# Shaping a nanobody against an Anaerovibrio HPt domain

The starting design is a 122-residue nanobody that sits against a mostly helical face of its target, an HPt domain-containing protein from Anaerovibrio.

Target sequence: MSTLTDSLKSMGCGIDEAMARFLNNEAFYEKCFKKFLDDTVFEGLGAALSTQSVEDGFSMAHNLKGVSANLGITPMYEIVAALTEELRAGSMPADAMDRYQEILKMRDDLKRLV

Starting design: QVQLVESGGGLVQPGGSLRLSCAASGRTFFDFRKMIMAWFRQAPGQGLEAVATIDGSTGVIYYADSVKGRFTISRDNSKNTLYLQMNSLRAEDTAVYYCAAVDADGGDYAYWGQGTLVTVSS

Computed backbone of the complex, before any changes:
């Protein structure tokens, strides 16, 4: 039977490192993973980007980056980290909404694993 | 720089209670309370054992089976303080207890307190 962590490894996620932070406890990891995917931060980022708020966008992207890193969700982390740095510099990327849609696609794909 | 300082250890009889505190201080742009924080313990001659963990971002809590039902982890966000309420203490709970926090951006547990000794003995 494939576990959540096996599926995430196949997607290129840094699960071995992440599991150490979660005490090598797969149930604890999965509970945090599920709760993250339902977090309102995803909708908050969308709202900030659609209203062109660089400051709010940075706050939401920075939050999403940190949790993605903690859970070892490398493909999402990479997109969010790049977006975070552009917003930190005070710039709203022209393709911000395209990147946001990619983040949402990943969230939906990840939800299917649980 | 984040500093963690534990307090509340001491000598207690079996069946007793203690409350450990871990005060966090330092300057950061990150909400310290969103970090993963944990209590670890090390008994004489043993390795480190994770006792209780809270993922600040999700609110999810984990307890080791050996303490489940007896220990409670909690936070006071206004004081940047993590707590461990230890009830129904047993001789095997004797250890140095450490507070630890995961570094920002998904590193290892990078911030550690100096430890506080808990001795459970009649």
């Amino acid at each position: 039977m494939s576990t959540l962590t096996d599926s995430l490894k196949s997607m290129g996620c840094g699960i071995d490192e992440a599991m150490a932070r979660f005490l090598n406890n797969e149930a604890f990891y999965e509970k945090c993973f599920k709760k993250f995917l339902d977090d309102t931060v995803f909708e908050g980022l969308g709202a900030a980007l659609s209203t062109q708020s660089v400051e709010d966008g940075f706050s939401m992207a920075h939050n999403l980056k940190g949790v993605s890193a903690n859970l070892g969700i490398t493909p999402m982390y990479e997109i969010v980290a790049a977006l975070t740095e552009e917003l930190r510099a005070g710039s709203m990327p022209a393709d911000a909404m395209d990147r946001y849609q990619e983040i949402l696609k990943m969230r939906d794909d990840l939800k299917r694993l649980v | 720089q984040v500093q963690l300082v534990e307090s509340g250890g001491g000598l207690v009889q079996p069946g007793g209670s203690l409350r450990l505190s871990c005060a966090a201080s330092g300057r950061t742009f990150f909400d310290f309370r969103k970090m993963i924080m944990a209590w670890f313990r090390q008994a004489p001659g043993q390795g480190l054992e994770a006792v209780a963990t809270i993922d600040g971002s999700t609110g999810v809590i984990y307890y080791a089976d050996s303490v489940k039902g007896r220990f409670t982890i909690s936070r006071d966000n206004s004081k940047n303080t993590l707590y461990l309420q230890m009830n129904s203490l047993r001789a095997e709970d004797t250890a140095v207890y450490y507070c630890a926090a995961v570094d920002a951006d998904g590193g290892d547990y990078a911030y550690w307190g100096q430890g506080t000794l808990v001795t459970v003995s009649s």

All structures and outcomes here are computed predictions, not lab measurements. Residues are numbered sequentially along each chain, without an antibody scheme.

All three binding loops take part. CDR1 rests on the target's Phe22 and Asn70, CDR2 covers a patch around its Leu23, Phe28 and Cys32, and CDR3 forms hydrogen bonds with its Arg21 and a salt bridge with its Lys65. Each round mutates the running best, initially this design, and is judged against it.

## Round 1: Ile36Leu

In CDR1, Ile36 lies against the target's Phe22 and Asn70. What does Ile36Leu mean for binding?

Prediction: Reduced binding.

The variant has no reliable pose, and Ile36 stays. Leucine is the same size but branches farther from the backbone, so shape probably matters here.

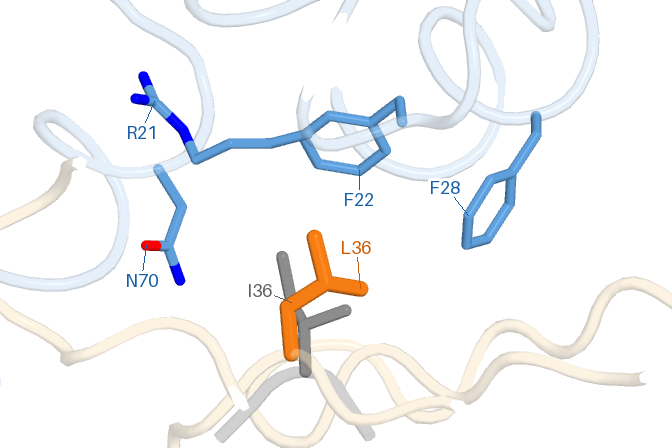
Ile36Leu, with the old side chain in gray, the new one in orange, and the target's Arg21, Phe22, Phe28 and Asn70 in blue. Dashes in these pictures mark polar contacts in a single prediction; the text goes by what most predictions agree on, which may be fewer bonds.

## Round 2: Gly107Ala

The backbone of Gly107, in CDR3, hydrogen-bonds to the target's Arg21. Is Gly107Ala a gain, a loss or neutral for binding?

Prediction: A large loss.

The model cannot place the variant with confidence, so glycine is kept. Even a methyl group may crowd Arg21 or restrict the turn that presents the backbone to it.

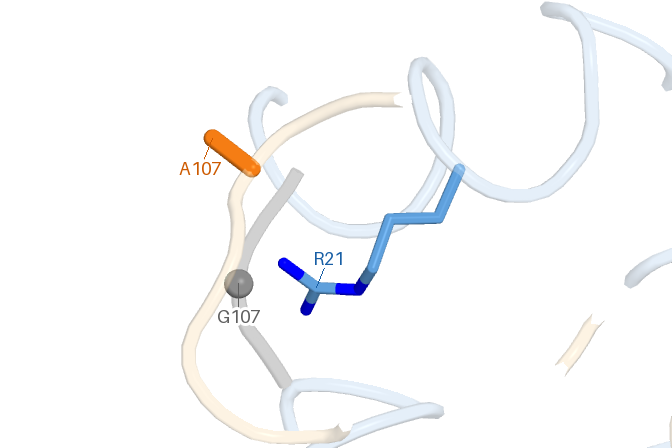
Gly107Ala beside the target's Arg21.

## Round 3: Tyr109Gln

Tyr109, also in CDR3, hydrogen-bonds to the backbone of the target's Arg21. Does Tyr109Gln strengthen or weaken the complex?

Prediction: Weakens it greatly.

No convincing arrangement emerges, and tyrosine remains. Glutamine can form hydrogen bonds too, but it may lack the reach and rigidity this one needs.

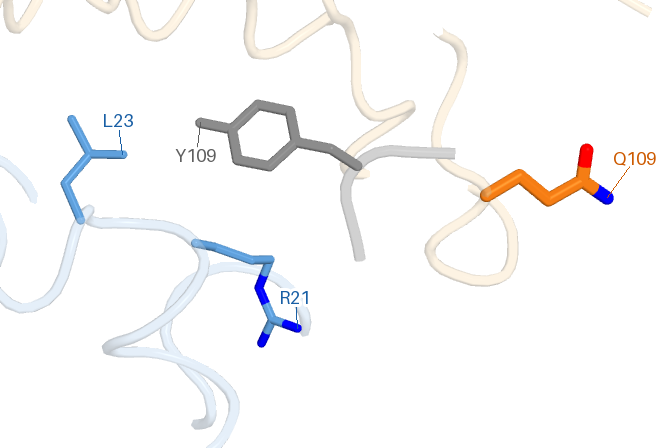
Tyr109Gln laid onto the earlier design's pose, with the target's Arg21 and Leu23.

## Round 4: Gly107Ile

This mutation puts a branched side chain on the CDR3 glycine that bonds to the target's Arg21. Should Gly107Ile be avoided?

Prediction: Yes, expected binding drops sharply.

The pose is uncertain and the mutation is dropped. Together with the alanine result, this suggests the loop needs glycine's small size or flexibility.

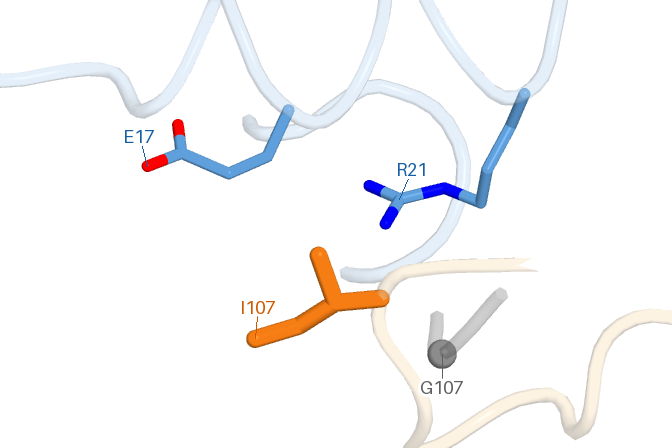
Gly107Ile with the target's Glu17 and Arg21.

## Round 5: Thr53Phe

In CDR2, Thr53 rests on the target's Phe28. What is the best estimate of how Thr53Phe affects binding?

Prediction: Weakens it considerably, by this estimate.

Two aromatic rings could stack in principle, but no dependable pose shows them doing so. The space beside Phe28 may only fit something small, and threonine stays.

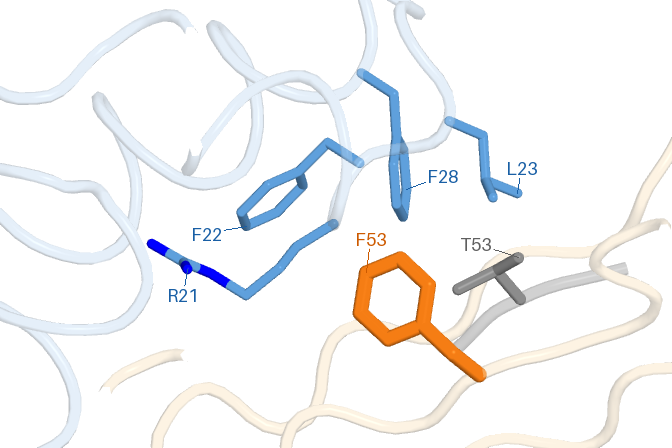
Thr53Phe with the target's Arg21, Phe22, Leu23 and Phe28.

## Round 6: Tyr109Lys

Here a flexible, positive side chain replaces the CDR3 tyrosine that bonds to the target's Arg21 backbone. What does Tyr109Lys do to the strength of the complex?

Prediction: Weakens it severely.

The variant finds no clear position and is set aside. Like glutamine, lysine lacks the rigid ring, and its charge may also repel Arg21.

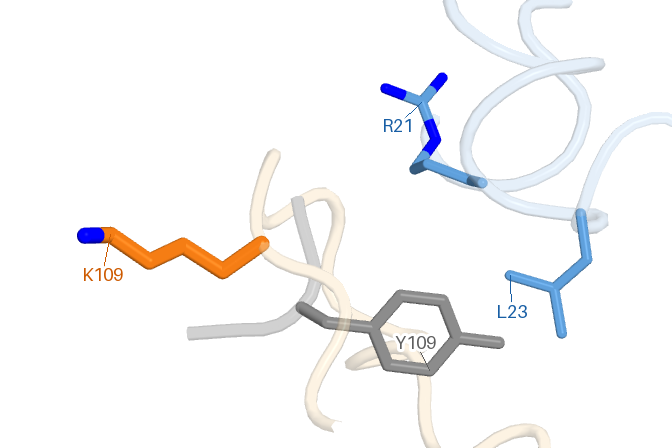
Tyr109Lys near the target's Arg21 and Leu23.

## Round 7: Thr53Trp

The largest side chain now replaces the CDR2 threonine that touches the target's Phe28. What is the consequence of Thr53Trp for binding?

Prediction: Greatly reduced binding.

There are no trustworthy new contacts to inspect, and Thr53 is retained. A second poor result from a bulky ring supports the idea that room is limited.

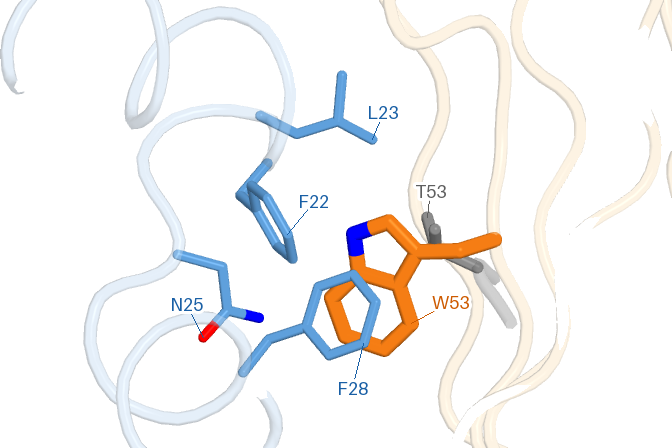
Thr53Trp with the target's Phe22, Leu23, Asn25 and Phe28.

## Round 8: Ile36Val

Valine trims one carbon from CDR1's Ile36, which meets the target's Phe22 and Asn70. Does Ile36Val count as a gain, a loss or neutral?

Prediction: A large loss.

The binder's placement becomes doubtful, so isoleucine stays. Since leucine also falls short, the site seems to need both isoleucine's length and its branching.

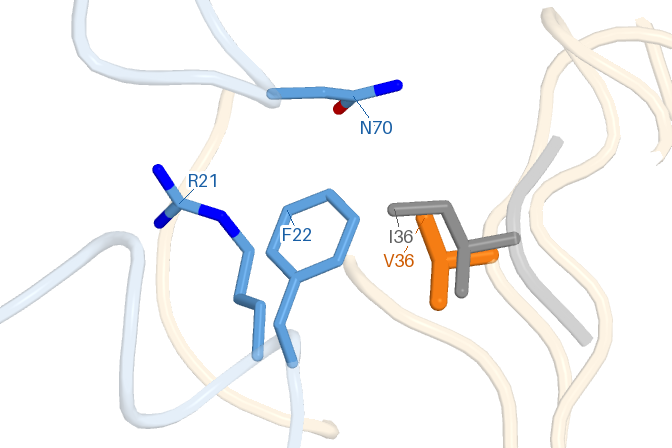
Ile36Val with the target's Arg21, Phe22 and Asn70.

## Round 9: Lys34Gln, Ile36Trp and Val60Tyr

In CDR1, Lys34 grazes the target's Asn63 and Ile36 contacts its Phe22 and Asn70. In CDR2, Val60 nestles against the target's Phe28, Lys31 and Cys32. Do Lys34Gln, Ile36Trp and Val60Tyr together strengthen or weaken the complex?

Prediction: They weaken it greatly.

No credible pose results, and none of the three is kept. Two large rings in already packed positions may cause crowding, though the blame cannot be assigned to one mutation.

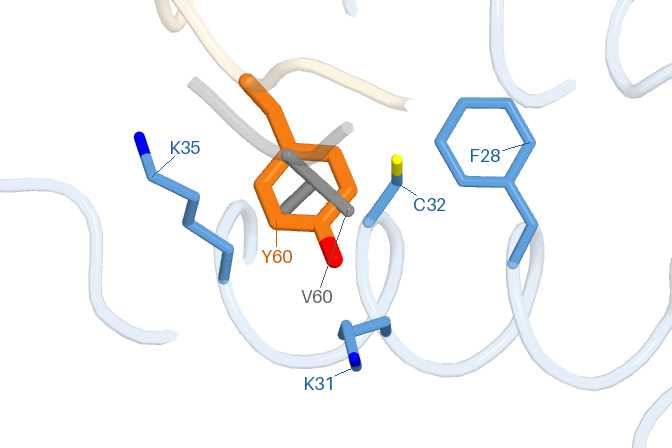
Val60Tyr with the target's Phe28, Lys31, Cys32 and Lys35.

## Round 10: Thr58Val, Tyr62Val and Tyr109Phe

In CDR2, Thr58 touches the target's Cys32 and Lys35, while Tyr62 spans its Leu23, Asn25 and Phe28. CDR3's Tyr109 bonds to the target's Arg21 backbone. Should the combination of Thr58Val, Tyr62Val and Tyr109Phe be avoided?

Prediction: Yes, modelled binding falls steeply.

The interface is left unresolved and the set is discarded. Each mutation removes a hydroxyl, and Tyr62Val also removes a broad ring, so lost hydrogen bonding, lost packing or both could be responsible.

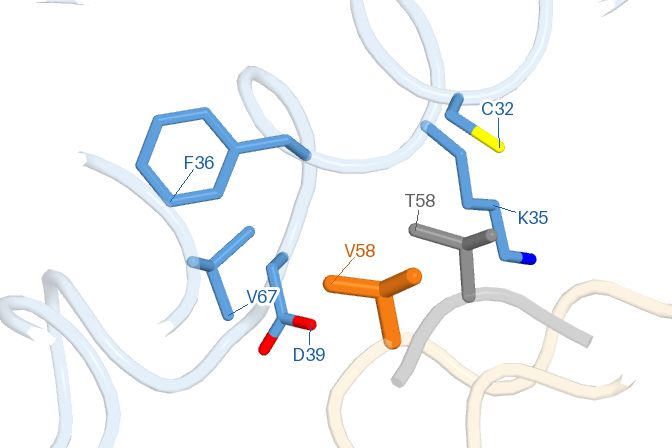
Thr58Val with the target's Cys32, Lys35, Phe36, Asp39 and Val67.

## Round 11: Thr58Ile, Ile61Leu and Tyr62Met

All three positions are in CDR2. Thr58 meets the target's Cys32 and Lys35, Ile61 brushes its Phe28, and Tyr62 covers its Leu23, Asn25 and Phe28. Are Thr58Ile, Ile61Leu and Tyr62Met estimated to strengthen, weaken or preserve binding?

Prediction: They weaken it substantially, by this estimate.

The model settles on no firm pose, and the running best is unchanged. The individual effects are unknown, but hydrophobic character alone seems insufficient for this loop.

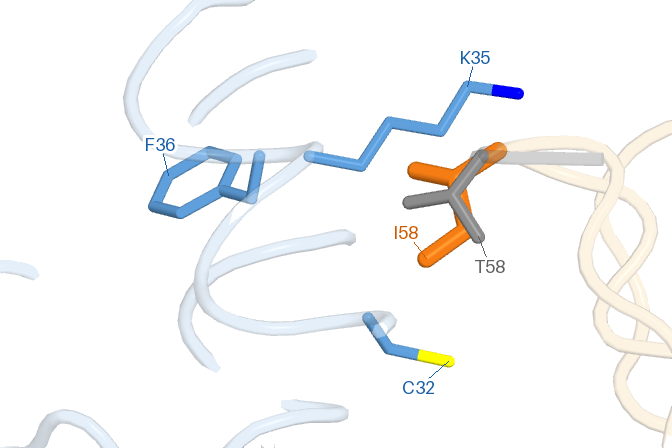
Thr58Ile with the target's Cys32, Lys35 and Phe36.

## Round 12: Ser57Arg

CDR2's Ser57 makes only glancing contact with the target's Asp39 and Val67. What does Ser57Arg do to the strength of the complex?

Prediction: Weakens it sharply.

A salt bridge to Asp39 is conceivable, but no reliable structure supports one. Arginine may simply be too large for this spot, and serine remains.

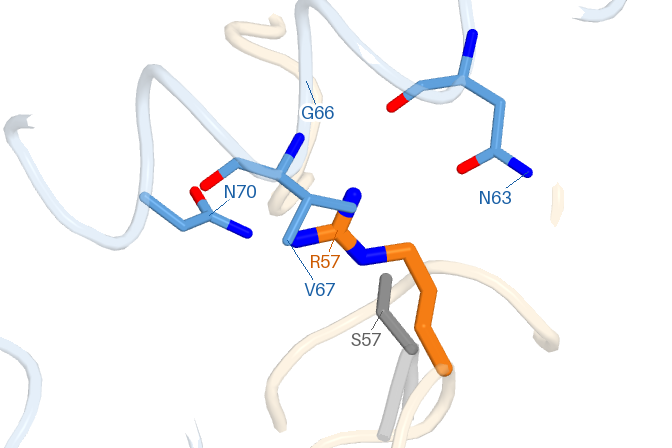
Ser57Arg laid onto the earlier design's pose, with the target's Asn63, Gly66, Val67 and Asn70.

## Round 13: Asp55Phe

Asp55, in CDR2, sits against the target's Cys32. What does Asp55Phe mean for binding?

Prediction: Enhanced binding.

The ring keeps Cys32 and also reaches the target's Phe22, Val67, Asn70 and Leu71. It probably fills a mostly hydrophobic pocket that suits a charged aspartate poorly. Although the binder's Asp105 loses its salt bridge to the target's Lys65, this variant becomes the running best.

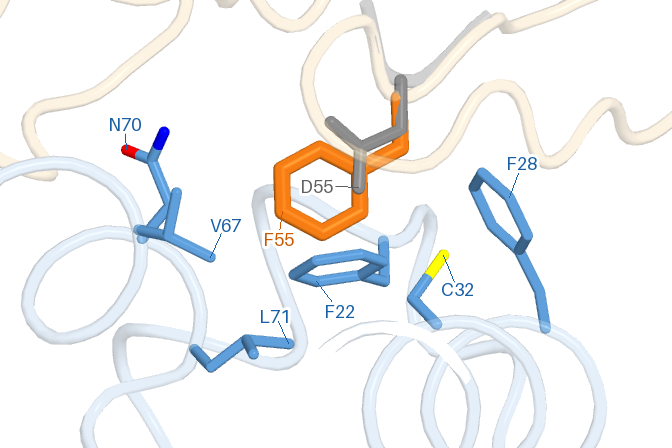
Asp55Phe with the target's Phe22, Phe28, Cys32, Val67, Asn70 and Leu71.

## Round 14: Asp31Gly

Asp31, in CDR1, has no consistent contact with the target. With Phe55 in place, is Asp31Gly a gain, a loss or neutral?

Prediction: A gain.

Glycine makes no lasting contact either. Elsewhere, the binder's Phe30 now meets the target's Gly66 and framework residue Phe40 meets the target's Leu23, while the binder's Lys34 eases away from the target's Asn63. The benefit looks indirect, perhaps from a more flexible loop or the removal of a charge. Gly31 joins the running best.

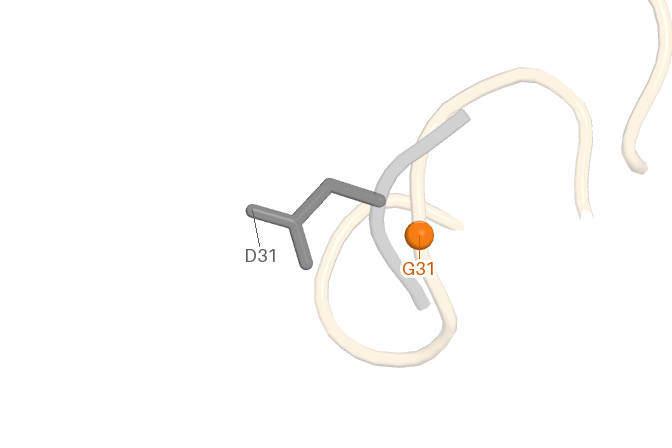
Asp31Gly, with no target residue close enough to be drawn.

## Round 15: Phe29Asp, Phe55Leu and Gly107Asp

CDR1's Phe29 skims the target's His62, CDR2's Phe55 occupies the pocket around its Phe22 and Val67, and CDR3's Gly107 bonds to its Arg21. Do Phe29Asp, Phe55Leu and Gly107Asp strengthen or weaken the complex?

Prediction: They weaken it greatly.

The variant has no well-defined pose and is dropped. Replacing Gly107 is a likely cause, given rounds 2 and 4, and leucine may underfill the pocket, but this round cannot separate the effects.

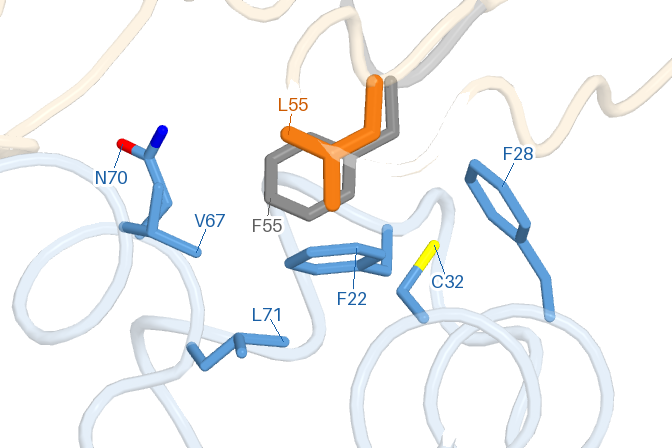
Phe55Leu with the target's Phe22, Phe28, Cys32, Val67, Asn70 and Leu71.

## Round 16: Phe29Ser, Lys34Leu and Gly106Ser

In CDR1, Phe29 and Lys34 lightly touch the target's His62 and Asn63, respectively. The backbone of CDR3's Gly106 hydrogen-bonds to the target's Arg21 and Asn70. Should the combination of Phe29Ser, Lys34Leu and Gly106Ser be avoided?

Prediction: No, it boosts computed binding.

Ser29 forms a backbone hydrogen bond to His62, and Leu34 lies against Asn63 while its backbone bonds to Asn70. The binder's Phe30 also gains contact with the target's Lys65. In exchange, Ser106 has no stable contact, and the binder's Thr58 loses a backbone hydrogen bond to the target's Lys35.

A better-seated CDR1 plausibly outweighs those losses, though no single mutation can take the credit. All three carry forward.

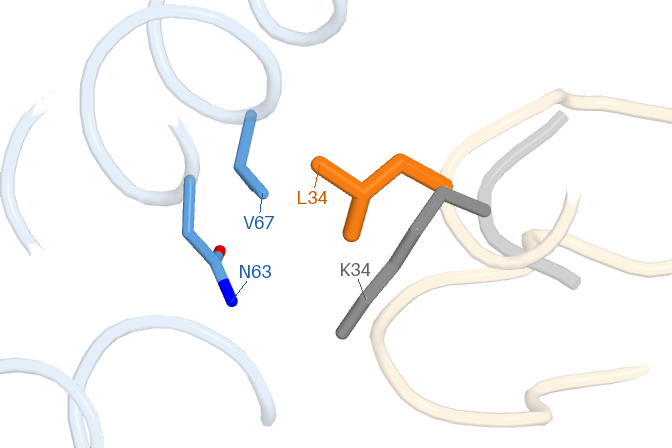
Lys34Leu with the target's Asn63 and Val67.

## Round 17: Phe55Trp

In the running best, CDR2's Phe55 contacts the target's Phe22, Cys32, Val67 and Leu71. What is the best estimate of how Phe55Trp affects binding?

Prediction: Weakens it severely, by this estimate.

Tryptophan keeps those partners and adds the target's Asn70, so the contacts alone do not explain the drop. Its larger ring may strain the fit. Phe55 stays.

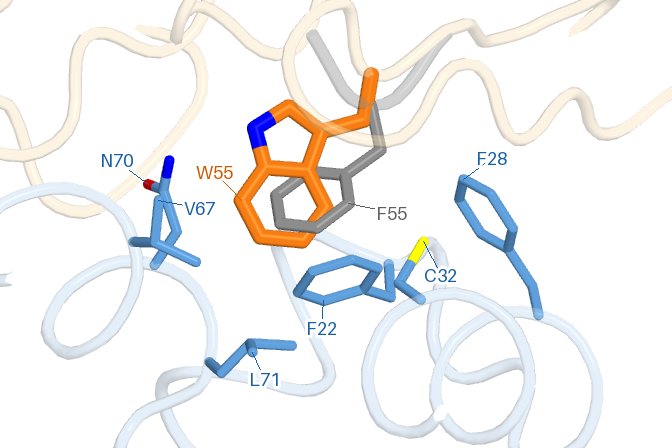
Phe55Trp with the target's Phe22, Phe28, Cys32, Val67, Asn70 and Leu71.

## Round 18: Tyr62Lys

CDR2's Tyr62 lies across the target's Leu23, Asn25 and Phe28. What does Tyr62Lys do to the strength of the complex?

Prediction: Weakens it greatly.

Lysine retains only the contact with Phe28. A slender, charged chain probably cannot cover this patch as a flat ring does, and tyrosine is kept.

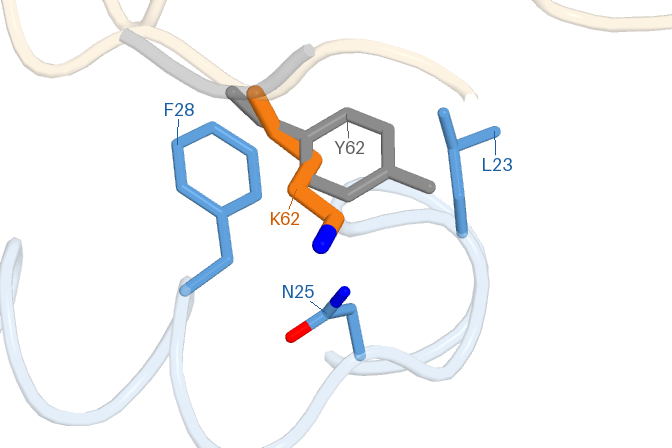
Tyr62Lys with the target's Leu23, Asn25 and Phe28.

## The final design

The overall best comes from round 16 and carries Phe29Ser, Asp31Gly, Lys34Leu, Asp55Phe and Gly106Ser. It is predicted to be far better than the starting design, with moderate confidence in its modelled interface.

Final sequence: QVQLVESGGGLVQPGGSLRLSCAASGRTSFGFRLMIMAWFRQAPGQGLEAVATIFGSTGVIYYADSVKGRFTISRDNSKNTLYLQMNSLRAEDTAVYYCAAVDADSGDYAYWGQGTLVTVSS

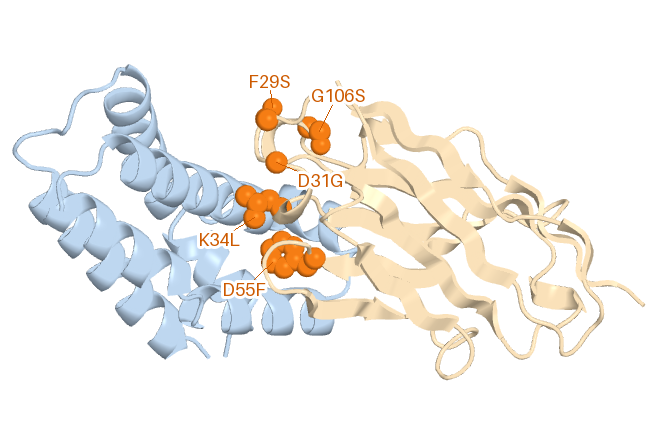
The whole final complex, with the target in pale blue, the binder in pale orange and the side chains that differ from the start as orange spheres.

## What this target wants from a binder

The predictions favor phenylalanine at binder position 55, in the pocket formed by the target's Phe22, Cys32, Val67 and Leu71. Around it, they favor isoleucine at 36 against the target's Phe22, a compact threonine at 53 against its Phe28, and tyrosine's broad ring at 62 across its Leu23, Asn25 and Phe28. The binder's Thr58 and Val60 extend this surface, though neither is tested alone.

The target's Arg21 appears to be a second anchor, best served by glycine at binder position 107 and a hydrogen-bonding tyrosine at 109. CDR1 offers more room for change: glycine at 31 helps, as do serine at 29 and leucine at 34 when combined with CDR3's Ser106.

The predictions argue against large rings at binder position 53, tryptophan at 55, arginine at 57, lysine at 62, and flexible polar chains at 109. They also discourage even modest changes to Ile36 or Gly107, where a single carbon added or removed is enough to cut predicted binding sharply.